Q: A tryptophan flanked by acidic residues marks this site on a bacterial phosphoribosylglycinamide formyltransferase. The target sequence is: MPHPVMFDDADPVLARVRTIALGLPEATEKIAHGRPTFRCGKMFAVYGGSRRGQTATVLPTALLLIPDPAERAALEQDTRFFVPAYLGAYGWLALELSADCDWAEVAELLDASFRQVAPARAITRLPE

The starting antibody Fv is: VH: EVQLLESGGGLVQPGGSLRLSCAASGFTVSSYFMSWVRQAPGKGLEWVSSIRYYNGFTYYADSVKGRFTISRDNSKNTLYLQMNSLRAEDTAVYYCARQPRRFRRRKNSESVWGQGTTVTVSS VL: QAVLTQPASLSASPGASASLTCTLRSGLNVGGTSVYWYQQKPGSPPQYLLRYLSDSDKQQGSGVPSRFSGSKDASANAGILLISGLQSEDEADYYCMIMKGFDQVFGGGTKLTVL

Modelled complex:
Amino acid sequence: MPHPVMFDDADPVLARVRTIALGLPEATEKIAHGRPTFRCGKMFAVYGGSRRGQTATVLPTALLLIPDPAERAALEQDTRFFVPAYLGAYGWLALELSADCDWAEVAELLDASFRQVAPARAITRLPE
Amino acid sequence: EVQLLESGGGLVQPGGSLRLSCAASGFTVSSYFMSWVRQAPGKGLEWVSSIRYYNGFTYYADSVKGRFTISRDNSKNTLYLQMNSLRAEDTAVYYCARQPRRFRRRKNSESVWGQGTTVTVSS
Amino acid sequence: QAVLTQPASLSASPGASASLTCTLRSGLNVGGTSVYWYQQKPGSPPQYLLRYLSDSDKQQGSGVPSRFSGSKDASANAGILLISGLQSEDEADYYCMIMKGFDQVFGGGTKLTVL
């Protein structure tokens, strides 16, 4: 049985996430548990999720990611970010996206998350 | 020292074309979001276009979509703006800018601007 | 309605403080929005001053004096550029900017006169 799809493949917000995330070196997408996941071997982003303690409320445009340790305290104080169900236990944070959100910020967040899991050879292909 | 130097401005008739260049030194253009921002005489700043670091995806203001193309040549460390179907309202000083970064894990997180190049579109 | 609104002009005395506002239109929330500030003197390109999201998430531009600072007025839905200890060289145009989607959106600018 194929997994139930929990996202719209024509979602323009997802298209923008894909453009940014798959533009990273060796990045791949895998659909896991009905959601797009972005990987460089290990996962560095998931599209869609729920708040910790509120798993019945699906947030289909949430972006789940690993914060840069140096930025974590600032991001935890930012009311736009929340702790997702399940992955929150492993230190992930989440941000609800929209067409009008700051996409340069999203690109920086995805780059920072990618660097937490990617091998050194992939990181050296990124600028600076 | 970080510098941006625009060139290629000039006088052009409506409907004409012009290509602006922005030579960068002190940093690698492909490592940053790079932008063109313009300022019409006596007016404020207006964003025109940006190009994303690494994969080079491009973004445009509605006023220029379909007419302007941002690009870069990484071997020359140079940003370009190809302007076609020029109109009188495109008359402005055009600035090349390095977009500021929000997160400081990487160096050179601040915005940097060139001196500008003047484009005049007039019959 | 403009996305960002700045007063067209502001005057203040040397040594005083100036508070320059950048108001976001309804539908946008300043609380979650980084506000960028730029200074432009006549005949010169804009120069980056600072970015402010919160006291824990801000950036001062290189070489920008600490008398320039950012803040917000949440009840007015506005970013604020505060300039203390005004000097004659602070006479300039000041622009705010926010990111909206992939777009940079600038305010109309405020001309600051130091009298």

How should I read its variants?

A: Every structure and binding outcome here is computed, and none is measured. H: and L: mark the antibody's heavy and light chains, and unprefixed residues are the target's. Numbering runs sequentially along each chain.

Q: The first step is H:P100R/H:R105K. H:Pro100 grazes Glu108, and H:Arg105 grazes Glu71. What happens?

A: Predicted affinity decreases sharply, and no reliable pose emerges. Such faint contacts don't explain that, though the proline may shape CDR-H3. The start remains the current lead.

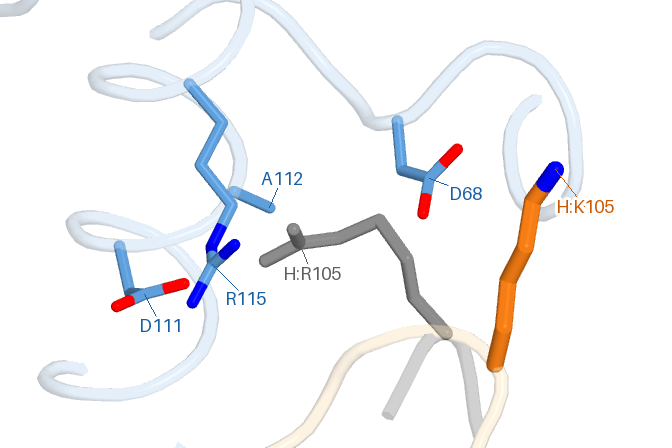
H:R105K is shown with the old side chain gray, the new one orange, and the target's Asp68, Asp111 and Arg115 blue. Each close-up shows one of several predicted models, with close polar atoms joined by dashes; the text goes by what most predictions agree on, which may be fewer bonds.

Q: What about H:Y54N/L:G101Y? H:Tyr54 rests against Gly23, Leu24, Pro25 and Leu126, while L:Gly101 hydrogen-bonds, backbone to backbone, with Asp100, Cys101 and Trp103.

A: This is a far poorer predicted binder, with no dependable placement. Asparagine may cover the nonpolar patch badly, or tyrosine may crowd the backbone pairing.

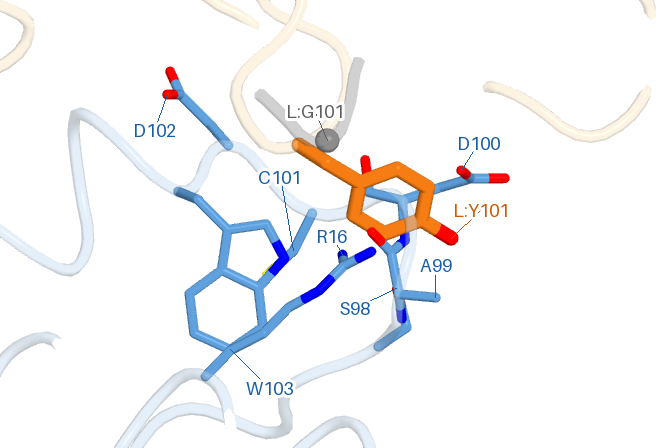
L:G101Y is laid onto the earlier design's pose, near Arg16, Asp100 and Trp103.

Q: And L:M99R/L:G101R? That changes the same glycine and a methionine lying against Asp102.

A: It underperforms badly in silico, and its position is uncertain. Long, charged side chains may not fit where CDR-L3 approaches the target so closely.

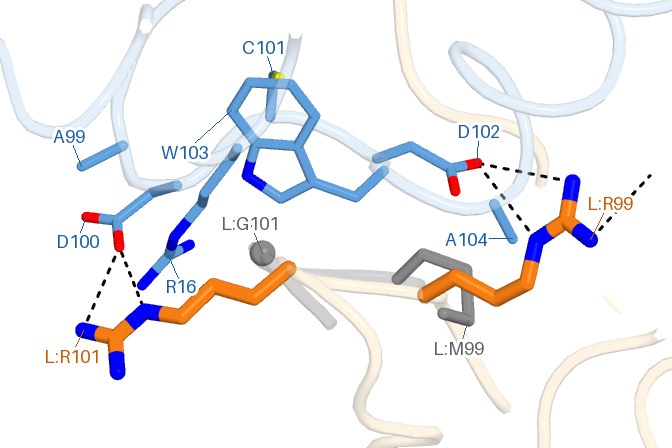
L:M99R/L:G101R appears with Arg16, Asp100, Asp102 and Trp103.

Q: Take L:T33R/L:D57N/L:G101S. Alongside the backbone-paired glycine, it replaces a threonine with no stable contact and an aspartate near the like-charged Asp78.

A: Predicted affinity increases, making this the current lead. L:Arg33 forms a salt bridge with Asp100 and hydrogen-bonds to its backbone, while L:Asn57 just brushes Asp78. L:Ser101 keeps the pairing and adds a hydrogen bond to Arg16. Better charge matching probably helps, but no mutation is isolated.

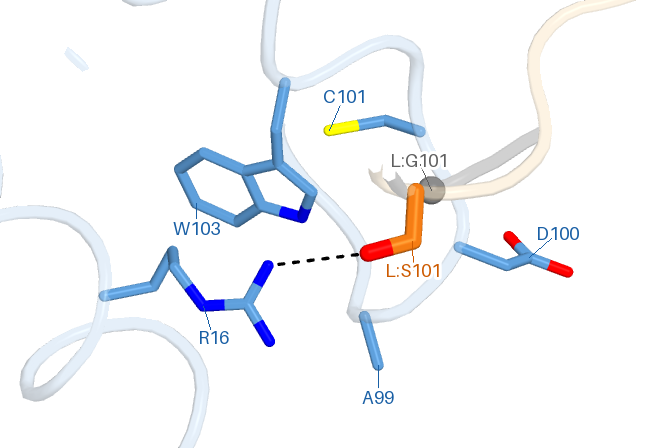
L:G101S is drawn beside Arg16, Asp100, Cys101 and Trp103.

Q: How does L:S34Y/L:K100I fare? L:Ser34 has no consistent partner, and L:Lys100 leans on Asp100.

A: It is a better predicted binder, and both mutations carry forward. L:Tyr34 hydrogen-bonds to Glu105 and L:Ile100 still meets Asp100, though L:Ser101 loses its backbone bond to Asp100. Tyrosine plausibly spans a gap that serine cannot, but either mutation could contribute.

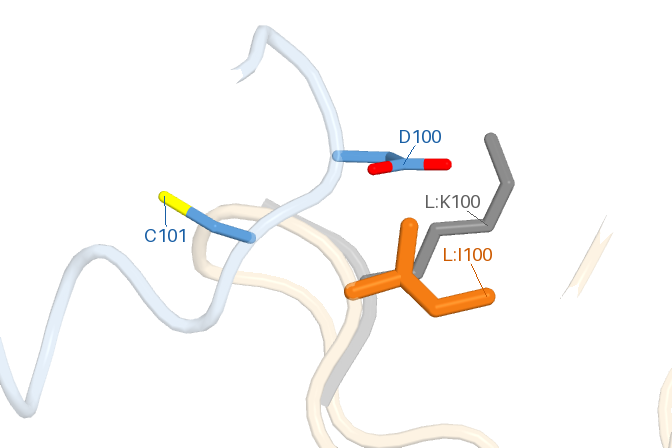
L:K100I is shown with Asp100 and Cys101.

Q: Next is H:R104K/L:S101K. H:Arg104 skims Glu71, and L:Ser101 bonds to Arg16 and the backbones of Cys101 and Trp103.

A: The pair falls far short of the current lead in silico. H:Lys104 finds no lasting contact. L:Lys101 keeps the backbone bonds and lies against Ala99 and Trp103, but the Arg16 bond goes. A positive charge near that arginine may be unfavorable.

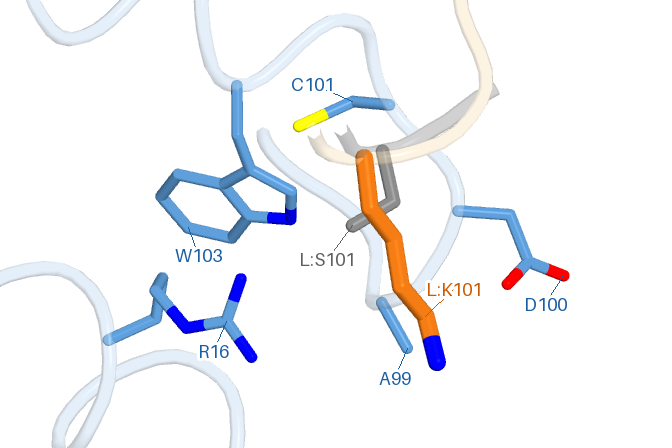
L:S101K appears among Arg16, Ala99, Cys101 and Trp103.

Q: What of H:Y53I/L:L28E? H:Tyr53 hydrogen-bonds to the Ala107 backbone, and L:Leu28 lightly touches Asp100.

A: Predicted affinity decreases steeply, leaving no trustworthy pose. Isoleucine lacks the bonding hydroxyl, and glutamate may repel Asp100.

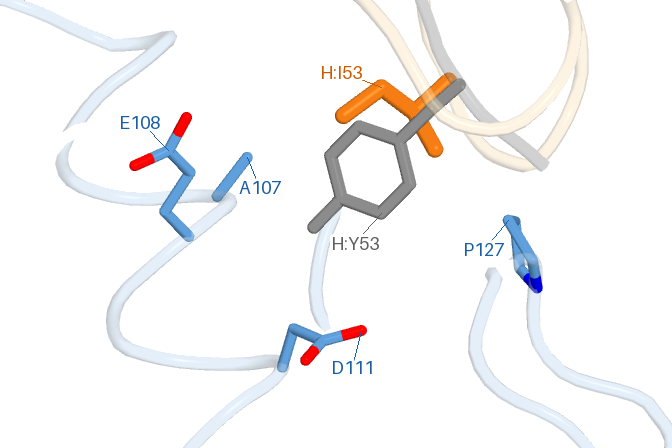
H:Y53I is drawn with Ala107, Glu108, Asp111 and Pro127.

Q: Consider H:R102Y/H:R105K/L:R33K/L:S101G. In the current lead, salt bridges join H:Arg102 to Asp102 and Glu108, H:Arg105 to Asp68, and L:Arg33 to Asp100. L:Ser101 bonds to Arg16.

A: This variant outperforms in silico and becomes the current lead. H:Tyr102 hydrogen-bonds to Asp102, lies across it and Ala104, Glu105 and Glu108, and retains a backbone bond to Glu108. H:Lys105 forms a salt bridge with Glu128. L:Lys33 keeps only the bond to Asp100's backbone, and L:Gly101 stays paired but gives up Arg16. The ring's broad packing may offset the lost salt bridges, although the gain belongs to the whole set.

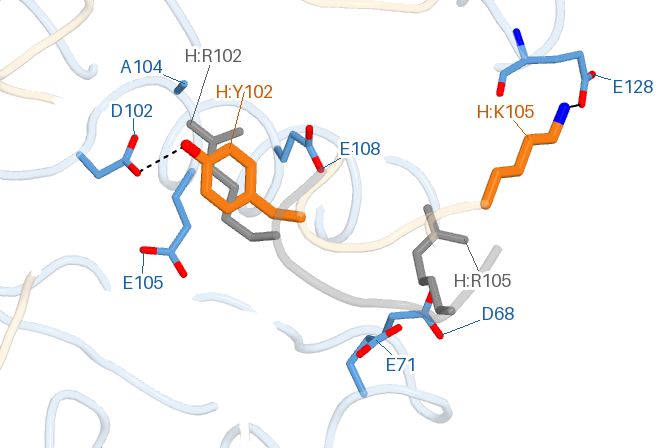
H:R102Y/H:R105K is shown with Asp68, Asp102, Glu105, Glu108 and Glu128.

Q: And H:S30L/H:Y54L/L:G101R/L:F102L? H:Ser30 grazes Pro127. H:Tyr54 bonds to Gly23's backbone and covers Leu24, Pro25, Leu126 and Pro127. Beside the paired glycine, L:Phe102 nestles against Arg16, Ile20, Trp103 and Ala104.

A: The result is a much poorer predicted binder. H:Leu30 meets Pro127, but H:Leu54 shifts toward Ala107 and Asp111, L:Arg101 pairs with Asp100 instead of Cys101 and Trp103, and L:Leu102 reaches only Trp103. Lost aromatic coverage and altered pairing are both plausible causes.

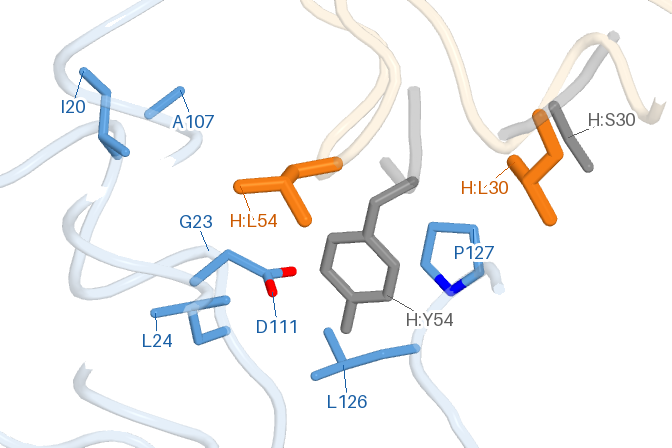
H:S30L/H:Y54L appears with Leu24, Ala107, Asp111 and Pro127.

Q: What does H:Y53N/H:R101Y/H:Y102G/H:K105N do? H:Tyr53, H:Arg101 and H:Tyr102 all touch Glu108, and H:Lys105 holds Glu128.

A: It underperforms heavily in silico, with no convincing placement. Stripping rings and positive charges from these positions probably weakens the fit around Glu108, and glycine may loosen the loop.

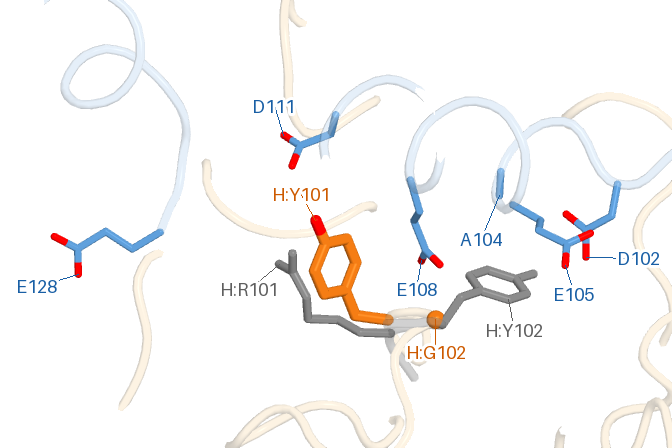
H:R101Y/H:Y102G is drawn near Asp102, Glu105 and Glu108.

Q: How about H:R101N/H:F103M/L:F102R? H:Arg101 touches Glu108, H:Phe103 sits among Glu71, Leu75, Glu105, Glu108 and Leu109, and L:Phe102 covers the patch around Arg16 and Trp103.

A: Predicted affinity decreases greatly, and the pose is unresolved. Methionine may fill the space by the leucines less well than a ring, while the new arginine may repel Arg16.

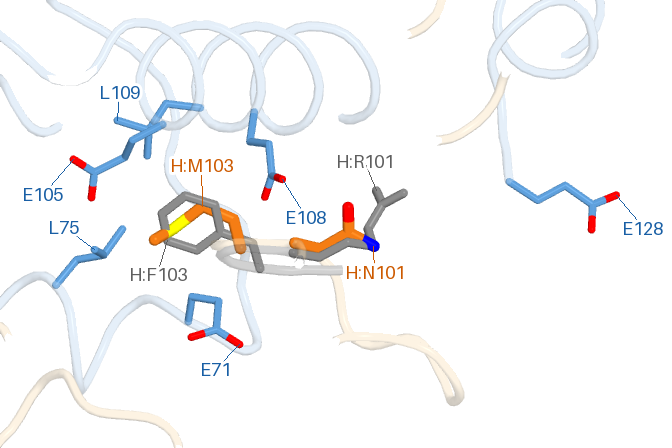
H:R101N/H:F103M is shown with Glu71, Leu75, Glu108 and Leu109.

Q: Another step is H:Y54F/H:F57T/L:Y34A/L:M99H. H:Tyr54 bonds to Gly23 and L:Tyr34 to Glu105, while H:Phe57 rests on Thr19 and L:Met99 on Asp102.

A: That gives a far poorer predicted binder. H:Phe54 still covers the Leu24 patch but lacks the hydrogen bond, H:Thr57 scarcely reaches Thr19, and L:Ala34 loses Glu105. L:His99 touches Asp102 and Ala104, while H:Tyr102 lets go of Asp102. These losses seem to outweigh new bonds elsewhere, including H:Tyr53 to Asp111.

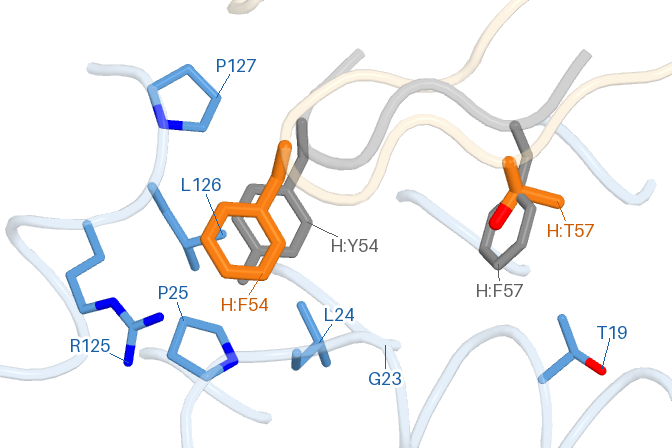
H:Y54F/H:F57T appears beside Thr19, Gly23, Leu24 and Pro25.

Q: What happens with H:Y102L/L:G101S? H:Tyr102 spans Asp102, Ala104, Glu105 and Glu108, and L:Gly101 pairs with Cys101 and Trp103.

A: Predicted affinity decreases, though less severely. H:Leu102 keeps Glu105 and Glu108 but loses Asp102 and Ala104, while L:Ser101 regains Arg16. Serine featured in earlier leads, so the missing tyrosine is the likelier cause.

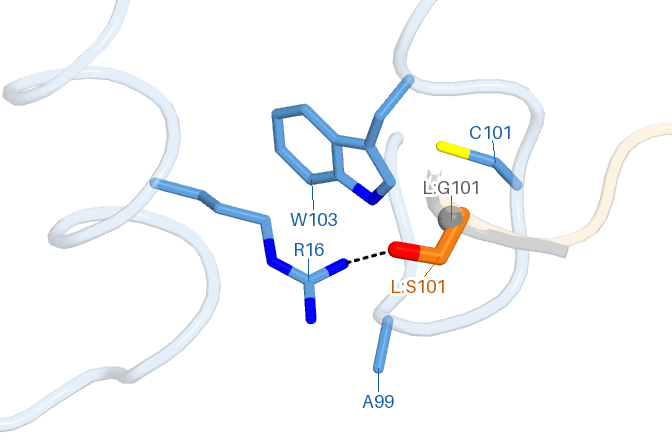
L:G101S is drawn with Arg16, Ala99, Cys101 and Trp103.

Q: And L:M99F/L:G101N, replacing the methionine on Asp102 and that paired glycine?

A: In silico it underperforms by a wide margin, without a credible pose. Extra bulk at either position may keep CDR-L3 from the target's backbone.

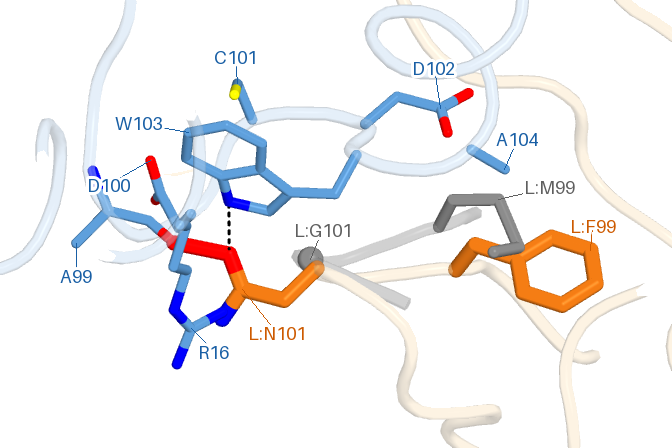
L:M99F/L:G101N is shown among Arg16, Cys101, Asp102 and Trp103.

Q: Which design ranks highest overall?

A: The one carrying H:R102Y/H:R105K/L:T33K/L:S34Y/L:D57N/L:K100I, with L:Gly101 as it began. It is a far better predicted binder than the start, with a confidently modelled interface. Its sequence is: VH: EVQLLESGGGLVQPGGSLRLSCAASGFTVSSYFMSWVRQAPGKGLEWVSSIRYYNGFTYYADSVKGRFTISRDNSKNTLYLQMNSLRAEDTAVYYCARQPRYFRKRKNSESVWGQGTTVTVSS VL: QAVLTQPASLSASPGASASLTCTLRSGLNVGGKYVYWYQQKPGSPPQYLLRYLSDSNKQQGSGVPSRFSGSKDASANAGILLISGLQSEDEADYYCMIMIGFDQVFGGGTKLTVL

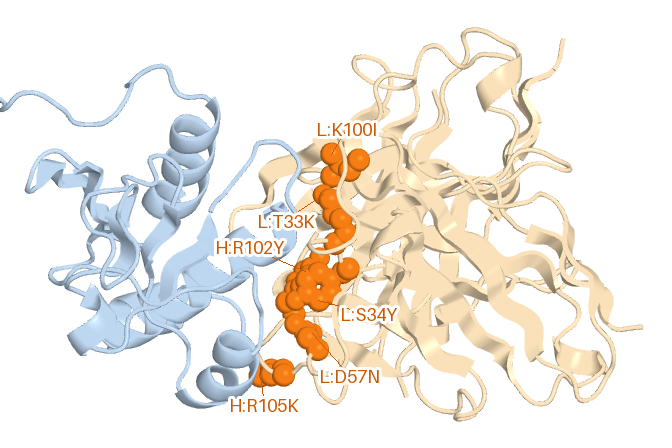
The whole complex shows the target in pale blue and the binder in pale orange, with side chains that differ from the start as orange spheres.

Q: So what does this target want from a binder?

A: The predictions favor aromatic contacts bordered by positive charge, though mutations came in groups, so individual roles are inferred. H:Tyr102 and H:Phe103 cover the helix around Glu105 and Glu108, helped by H:Tyr53 and H:Arg101, and L:Tyr34 offers Glu105 a hydroxyl. H:Tyr54 covers the Leu24 patch, H:Phe57 meets Thr19, and L:Phe102 lies by Ile20 and Trp103. Around them, basic side chains suit the acidic surface: H:Lys105 at Glu128, H:Arg106 at Glu71, and lysine or arginine at L:33 by Asp100.

They also favor glycine or serine at L:101, for backbone pairing with Cys101 and Trp103, and methionine at L:99. They argue against larger residues at L:101, trading the contact rings for smaller side chains, and placing acidic residues opposite Asp78 or Asp100. Added positive charge is no general remedy, since every variant with arginine at H:100, L:99 or L:101 is a much poorer predicted binder.